# Mutating a nanobody against a lipoate protein ligase domain

Our target is a lipoate protein ligase C-terminal domain-containing protein from Lactobacillales.

Target sequence: QRQMCIRDRYTIERNVRYPAGKISTFANVENSIIKNLKIYGDFFGIKDVQDIENLLIGCKYEYRDVFERLKTIDTTQYFSRMTVEEVAKAIVS

Starting nanobody, numbered sequentially rather than by an antibody scheme: QVQLQESGGGSVQAGGSLKLSCAASGRTIRTAYLGWFRQAPGQDREFVATIDSGGGTDYADSVKGRFTISRDNAKNTGYLQMNSLKPEDTAVYYCAANYPSPYENERGEQYWGQGTQVTVSS

Co-folded model of the target and the binder:
Amino acid sequence: QRQMCIRDRYTIERNVRYPAGKISTFANVENSIIKNLKIYGDFFGIKDVQDIENLLIGCKYEYRDVFERLKTIDTTQYFSRMTVEEVAKAIVS
Amino acid sequence: QVQLQESGGGSVQAGGSLKLSCAASGRTIRTAYLGWFRQAPGQDREFVATIDSGGGTDYADSVKGRFTISRDNAKNTGYLQMNSLKPEDTAVYYCAANYPSPYENERGEQYWGQGTQVTVSS
């Protein structure tokens, strides 16, 4: 039984401030997989971030995996003036 | 409920200037971030400029040095001064306001205007 480092199931909150706005994310993670994601903040977006929340359900909670999934869409429609890298870092360190 | 109304659009020759206004009603803009976006025919809406509640500004690279965003909280109005206009600036310009939430688990409130046409002729 592991005592210190790994939890099977957890919630992670990240809050990041960029020049274009604040992103706050709440990820429910189970066995390294995003099971639910909520995105909040004061950034401008043309499309509803729910599309991003849904896109990332089932993604491994790892920077590279989130980054690659995000690259499949135009994230600037959801997060004005932010790069895919900035958005990924707001979700996973 | 917040309503935003753009004005000041029109036609101008290349090299000319226009000043757009964004009049807000229903709520003071004092705590809001204001932004200008534009949409050219056949293109997605793109960022132009933003100004935060403290007056800090940011601009798209394509308009830096030519456009200036400002705000007058007493008049509940935002502005976009557009100088040295080019044909590629032709678009519908939209004003936006985002009112931040004080709570981390709440989304801010975002409002958009209906747009004003800017046409720049060669």
């Amino acid at each position: 039984q592991r005592q210190m480092c790994i939890r099977d199931r957890y919630t992670i909150e990240r809050n990041v401030r960029y020049p274009a706005g604040k992103i706050s994310t709440f990820a429910n993670v189970e066995n390294s997989i995003i099971k639910n994601l909520k995105i909040y903040g004061d950034f401008f977006g043309i499309k509803d971030v729910q599309d991003i929340e849904n896109l990332l359900i089932g993604c491994k909670y790892e920077y590279r995996d989130v980054f690659e999934r995000l690259k499949t869409i135009d994230t600037t429609q959801y997060f004005s003036r932010m790069t895919v890298e900035e958005v990924a870092k707001a979700i996973v360190s | 409920q917040v309503q935003l109304q753009e004005s000041g659009g029109g036609s101008v020759q290349a090299g000319g200037s226009l000043k757009l206004s964004c009049a807000a009603s229903g709520r003071t803009i004092r705590t809001a971030y204001l932004g200008w976006f534009r949409q050219a025919p056949g293109q997605d809406r793109e960022f132009v400029a933003t100004i935060d509640s403290g007056g800090g500004t940011d601009y798209a690279d394509s308009v830096k040095g030519r456009f200036t965003i400002s705000r007058d909280n007493a008049k509940n109005t935002g502005y976009l001064q557009m100088n040295s206009l080019k044909p590629e600036d032709t678009a519908v310009y939209y004003c936006a306001a985002n009112y931040p939430s004080p709570y981390e688990n709440e989304r801010g409130e975002q409002y958009w205007g209906q747009g004003t046409q800017v046409t720049v002729s060669s």

Every structure and every effect on binding here is computed, a model's judgment of the interface rather than a measurement.

## Asp58 to Glu, Glu104 to Tyr, Gly108 to Ser

We begin with three nanobody mutations. Asp58 forms a salt bridge with target Arg81, Glu104 hydrogen-bonds to target Asn15 near Glu13, and Gly108 shares a backbone hydrogen bond with target Gly41. Predicted binding is weaker, so the starting design remains our baseline. The variant cannot be placed reliably, and we cannot single out a cause.

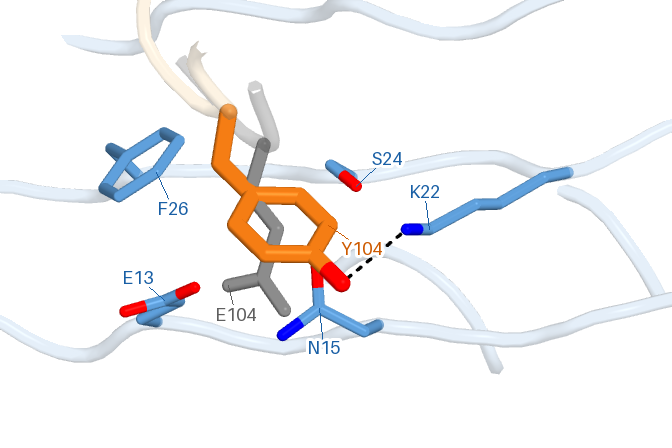
Glu104 to Tyr near target Glu13 and Asn15, with the old side chain gray, the new one orange and target residues blue. Only one of the repeated predictions is pictured each time, with dashes for its possible hydrogen bonds; the text follows the consensus of the predictions, so the two can differ.

## Gln110 to Asn

Gln110, in the binder's CDR3 loop, rests against target Phe44 and hydrogen-bonds to the Gly45 backbone. Shortening it weakens predicted binding. No dependable pose emerges, but asparagine may be too short to make both contacts.

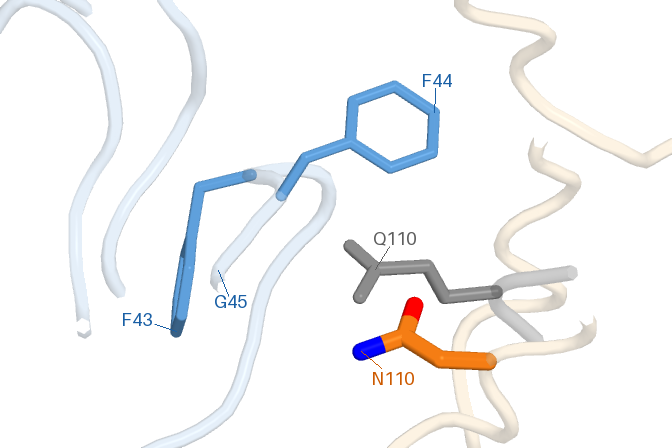
Gln110 to Asn beside target Phe44 and Gly45.

## Arg107 to Leu

Arg107 has several partners on the target: it lies against Tyr40, hydrogen-bonds to the Ile39 backbone, and forms salt bridges with Asp48 and Glu53. With leucine, predicted binding is stronger, and this becomes the baseline. Only the Tyr40 packing survives, which suggests the salt bridges contribute little, as often happens when charges must shed water to pair.

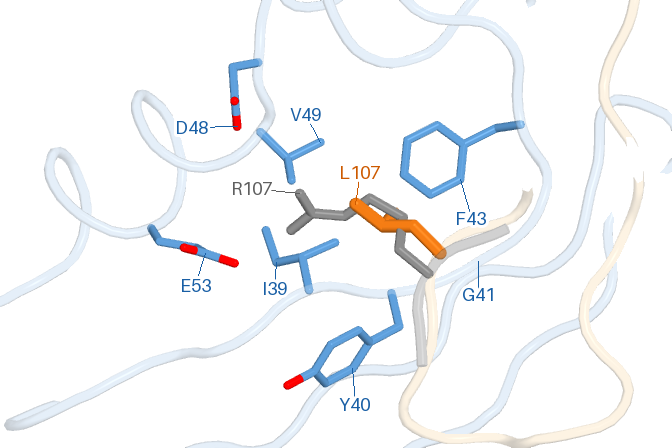
Arg107 to Leu among target Tyr40, Asp48 and Glu53.

## Gly35 to Glu, Asn105 to Leu, Leu107 to Phe

Gly35 grazes target Phe44, Asn105 sits against target Phe26 and Tyr40, and Leu107 shares that tyrosine. Predicted binding is far weaker, and the pose is uncertain. A charge near Phe44 could be responsible, though so could either other mutation.

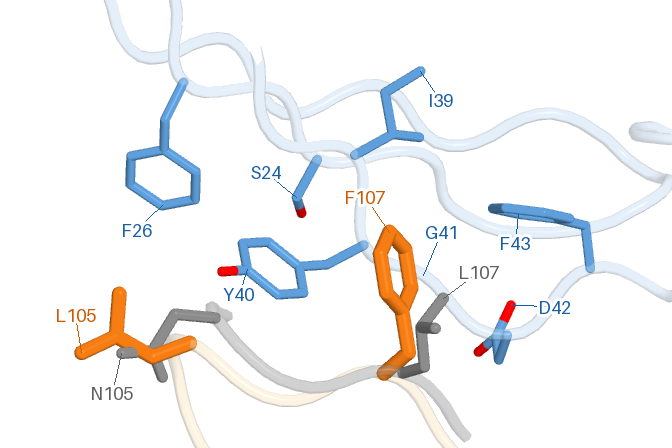
Leu107 to Phe and Asn105 to Leu, overlaid on the earlier pose near target Phe26 and Tyr40.

## Glu106 to Asp

Glu106 only brushes target Tyr40 and Gly41. The shorter acid gives much weaker predicted binding and no reliable placement. Such light contacts do not explain the loss.

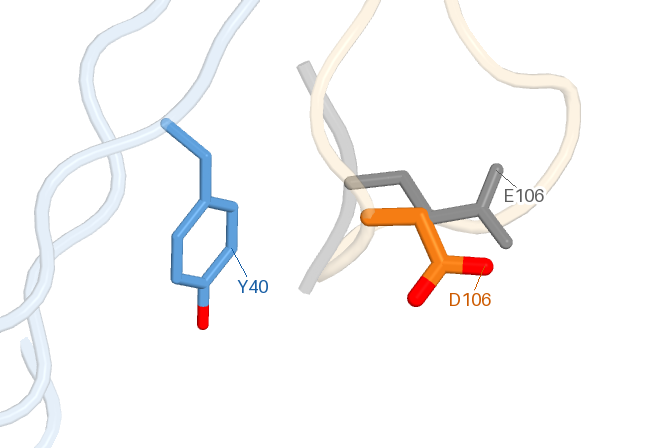
Glu106 to Asp beside target Tyr40.

## Ala97 to Arg, Pro100 to Asp, Leu107 to Gln

Ala97 just reaches target Phe44, Pro100 leans on target Asp42, and Leu107 on target Tyr40. This variant is predicted to bind far more weakly. Without a trustworthy pose, repulsion between the new aspartate and Asp42 is only one possibility.

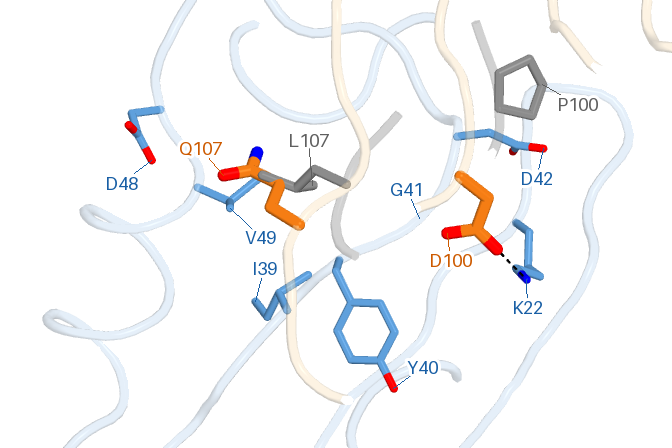
Leu107 to Gln and Pro100 to Asp near target Tyr40 and Asp42.

## Leu34 to Asn, Ala97 to Pro, Asn98 to Gln

Leu34 and Ala97 skim target Phe44, while Asn98 contacts target Asp42 and Phe44 and hydrogen-bonds to the Phe43 backbone. Predicted binding weakens sharply, with no clear pose. The mutations may disturb the nanobody's own fold, but we cannot separate their effects.

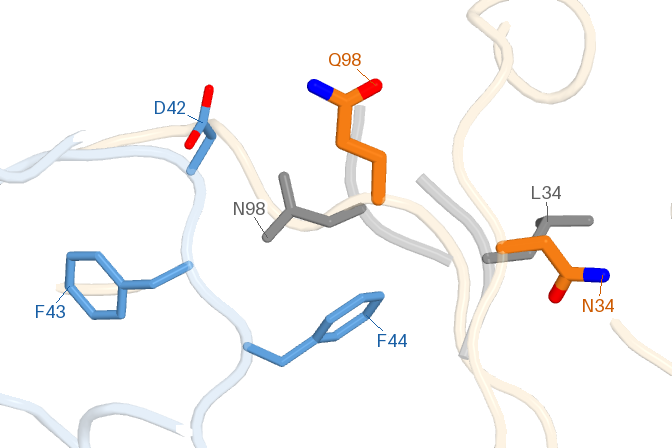
Asn98 to Gln and Leu34 to Asn, overlaid on the earlier pose near target Asp42, Phe43 and Phe44.

## Tyr59 to Asp

Tyr59, in CDR2, makes marginal contact with target Arg81. The result is far weaker predicted binding and an unsettled pose. That contact explains little, so perhaps the ring supports the binder's local structure.

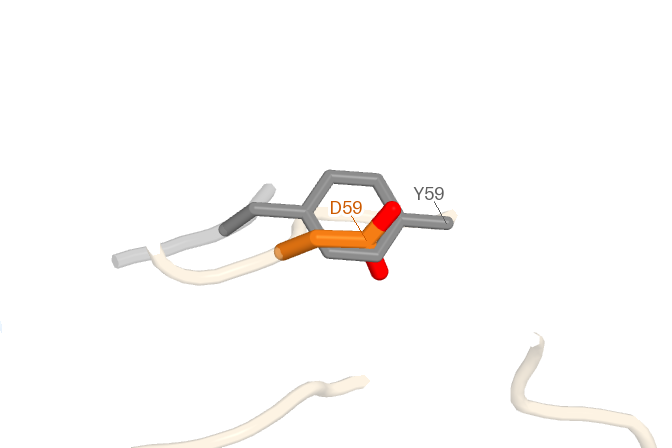
Tyr59 to Asp, with no target residue close enough to draw.

## Asn98 to Leu

Now Asn98 changes alone. Recall that it lies against target Asp42 and Phe44 and bonds to the Phe43 backbone. Predicted binding is far stronger, giving us a new baseline with leucines at 98 and 107.

Leu98 packs against all three target residues, so a nonpolar side chain seems to suit this aromatic patch better than an amide. Elsewhere, binder Ser101 and Glu106 gain backbone hydrogen bonds to target Asp42 and Gly41, respectively. Binder Asp58 gains packing against target Arg81, while Glu104 loses a salt bridge to target Lys22.

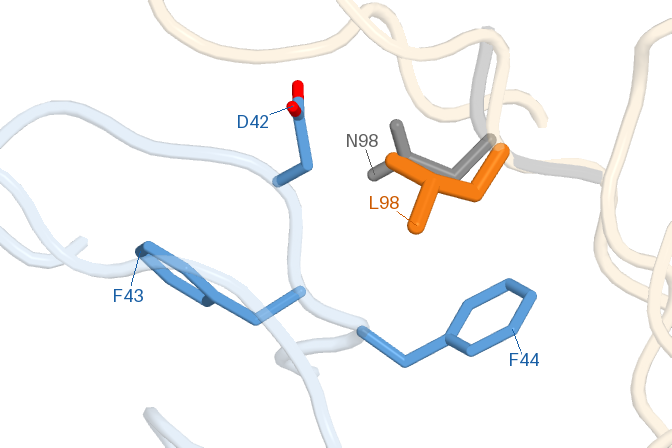
Asn98 to Leu beside target Asp42, Phe43 and Phe44.

## Glu104 to Asp

Glu104 now lightly touches several target residues, including Glu13, Asn15 and Lys22. Predicted binding is about the same, and we keep the baseline. Aspartate contacts Asn15 and pairs with Lys22, but sits near the negative Glu13, so attraction and repulsion may cancel.

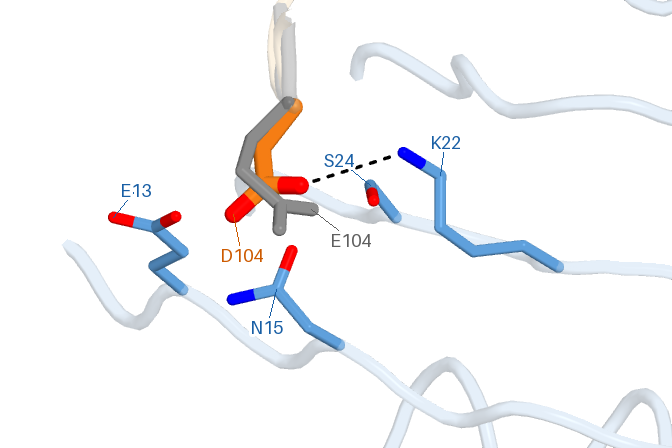
Glu104 to Asp near target Glu13, Asn15 and Lys22.

## Tyr33 to Asp, Ser101 to Ala, Leu107 to Arg

Tyr33, in CDR1, rests on target Phe44, Ser101 bonds through its backbone to target Asp42, and Leu107 contacts target Tyr40 and Phe43. Together the mutations strengthen predicted binding, and all three enter the baseline.

Asp33 and Ala101 keep their predecessors' contacts. The restored Arg107 packs against Phe43 and bonds to its backbone, without its original salt bridges. Binder Gln110 loses its bond to that backbone, and Pro100 loses its packing against target Asp42. Arginine may fit differently with Leu98 present, but no single mutation can take the credit.

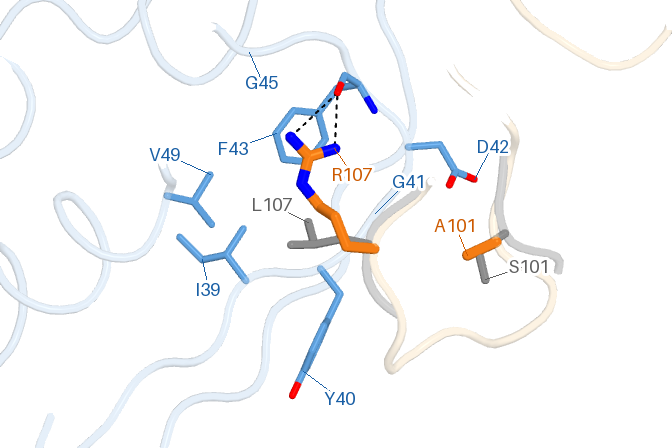
Leu107 to Arg and Ser101 to Ala near target Tyr40, Asp42 and Phe43.

## Glu104 to Tyr

Glu104 lies against target Asn15, close to the like charge of Glu13. Tyrosine leaves predicted binding essentially unchanged and is not kept. It contacts target Asn15 and Lys22, and the position appears tolerant.

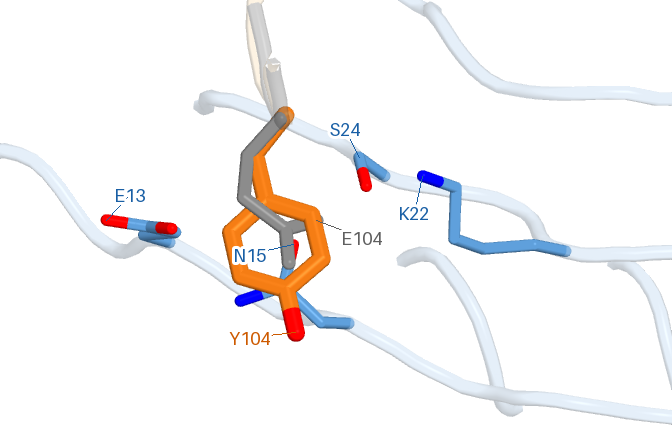
Glu104 to Tyr near target Glu13, Asn15 and Lys22.

## Asp33 to Asn, Leu34 to Phe, Leu98 to Tyr

Asp33 contacts target Phe44, Leu34 grazes it, and Leu98 spans target Asp42 through Phe44. We get much weaker predicted binding. Positions 33 and 34 keep their contacts, while Tyr98 loses target Phe43 and bonds to the Gly41 backbone. Binder Ala101 and Glu106 lose their backbone bonds, hinting that the larger ring displaces the loop.

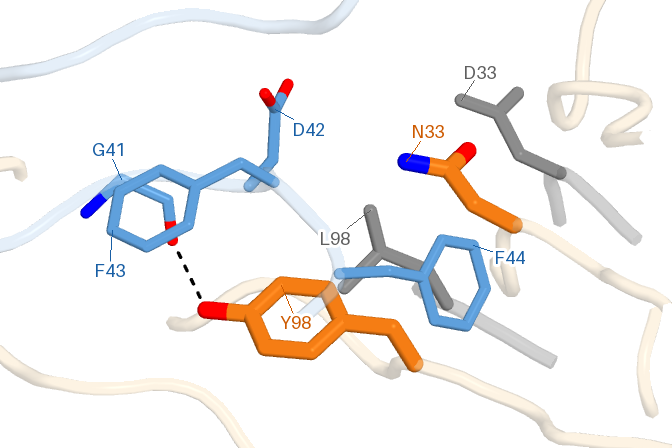
Leu98 to Tyr and Asp33 to Asn near target Gly41 through Phe44.

## Ala101 to Ser

Ala101 hydrogen-bonds through its backbone to target Asp42. Predicted binding holds steady, so alanine stays. Serine makes the same bond, probably because either small side chain leaves the backbone in place.

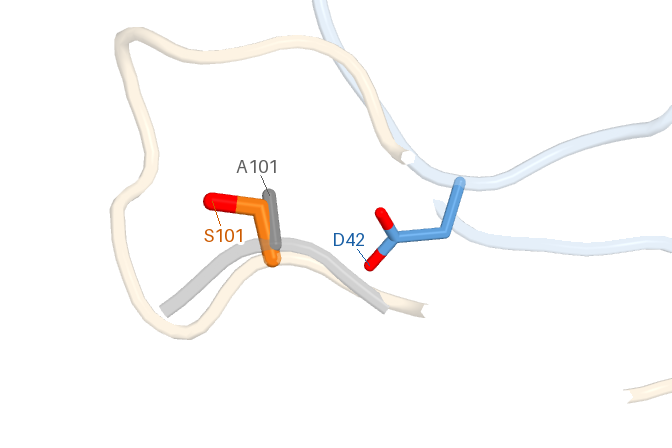
Ala101 to Ser beside target Asp42.

## Leu98 to Tyr

Here Leu98, lying across target Asp42, Phe43 and Phe44, is the only residue mutated. Predicted binding is far weaker. Tyrosine again trades Phe43 packing for a bond to target Gly41, and binder Glu106 and Arg107 lose their hydrogen bonds to the target backbone. Arg107 regains both original salt bridges, to no avail. The ring is probably too bulky here.

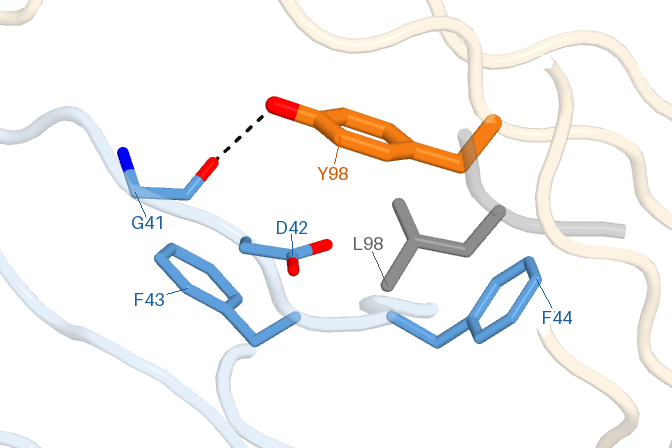
Leu98 to Tyr near target Gly41 through Phe44.

## Ala96 to Lys

Ala96 sits against target Phe44. Lysine makes predicted binding much weaker. It keeps that contact and adds a bond to the target's Gly45 backbone, but binder Arg107 leaves target Phe43 and binder Phe37 leaves target Ser80. Accommodating a long, charged side chain seems to cost more than the new bond returns.

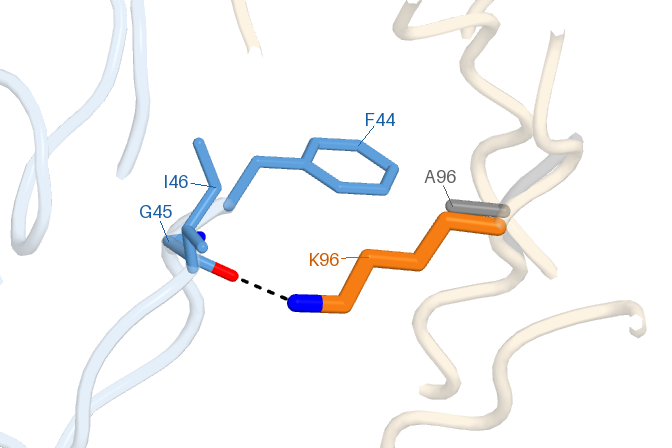
Ala96 to Lys beside target Phe44, Gly45 and Ile46.

## Leu98 to Asn

This variant restores the original residue where Leu98 covers target Asp42, Phe43 and Phe44. Binding is predicted to be far weaker. Asparagine touches Phe44 and bonds to the Asp42 backbone, but both it and binder Arg107 lose target Phe43. That supports the idea that leucine's nonpolar packing organizes the loop.

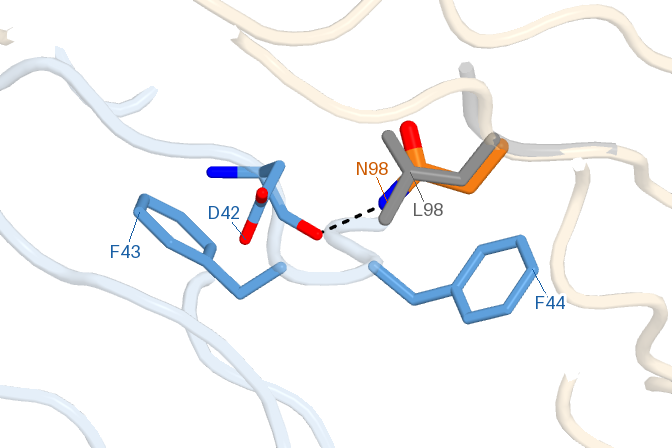
Leu98 to Asn beside target Asp42, Phe43 and Phe44.

## Ala96 to Asn, Leu98 to Asp, Arg107 to Gln

Ala96 meets target Phe44, Leu98 covers target Asp42 through Phe44, and Arg107 holds target Phe43. Predicted binding weakens greatly, leaving no credible pose. An acid beside Asp42 and two aromatic rings is a plausible cause, though it is not isolated here.

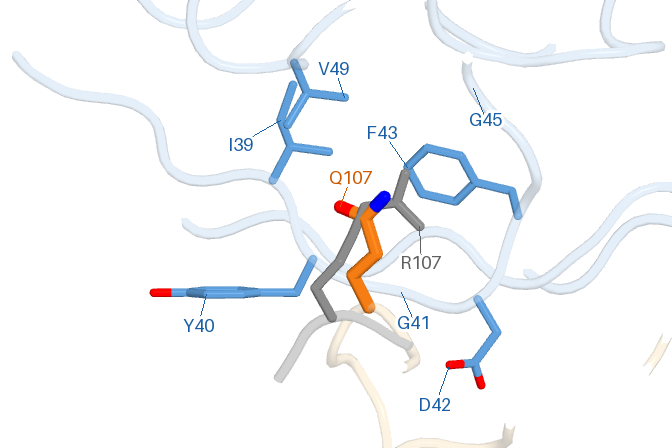
Arg107 to Gln, overlaid on the earlier pose near target Tyr40 and Phe43.

## Pro100 to Ser

Pro100 now scarcely reaches target Asp42. There is no appreciable change in predicted binding, and the baseline stands. Serine's contact is equally slight, suggesting that the interface depends little on this proline.

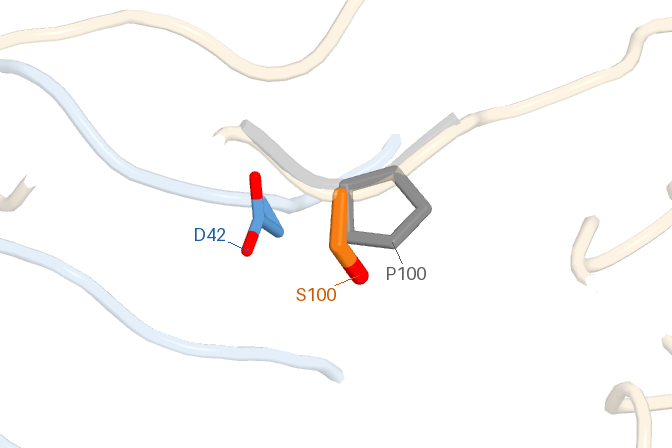
Pro100 to Ser near target Asp42.

## Tyr33 to Asp, Asn98 to Leu and Ser101 to Ala together

The best design carries these three mutations, with position 107 back at arginine. Its modelled interface is confident, and its predicted binding is far stronger than at the start.

Final sequence: QVQLQESGGGSVQAGGSLKLSCAASGRTIRTADLGWFRQAPGQDREFVATIDSGGGTDYADSVKGRFTISRDNAKNTGYLQMNSLKPEDTAVYYCAALYPAPYENERGEQYWGQGTQVTVSS

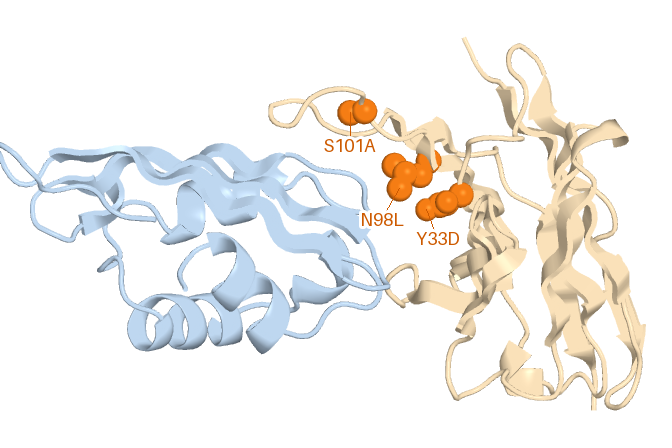
The final complex, with the target pale blue, the binder pale orange and side chains that differ from the start as orange spheres.

So what does this target want? The predictions favor a binder that wraps the target loop from Gly41 to Ile46. The clearest preference is a medium-sized nonpolar side chain at binder position 98, where leucine far outperforms asparagine and tyrosine. Beside target Phe44, they also favor a small residue at 96 and glutamine's reach at 110.

Binder positions 101, 106 and 108 supply backbone hydrogen bonds, and Arg107 engages target Phe43 in the best design, with no apparent need for salt bridges. Further out, binder Phe37, Arg45 and Trp112 meet target Ile46, while binder Phe47 and Asp58 meet target Arg81, although none is tested alone.

Positions 100, 101 and 104 tolerate the single mutations tried. The predictions argue against bulky or polar replacements at 98, lysine at 96, shorter side chains at 106 and 110, and aspartate in place of Tyr59.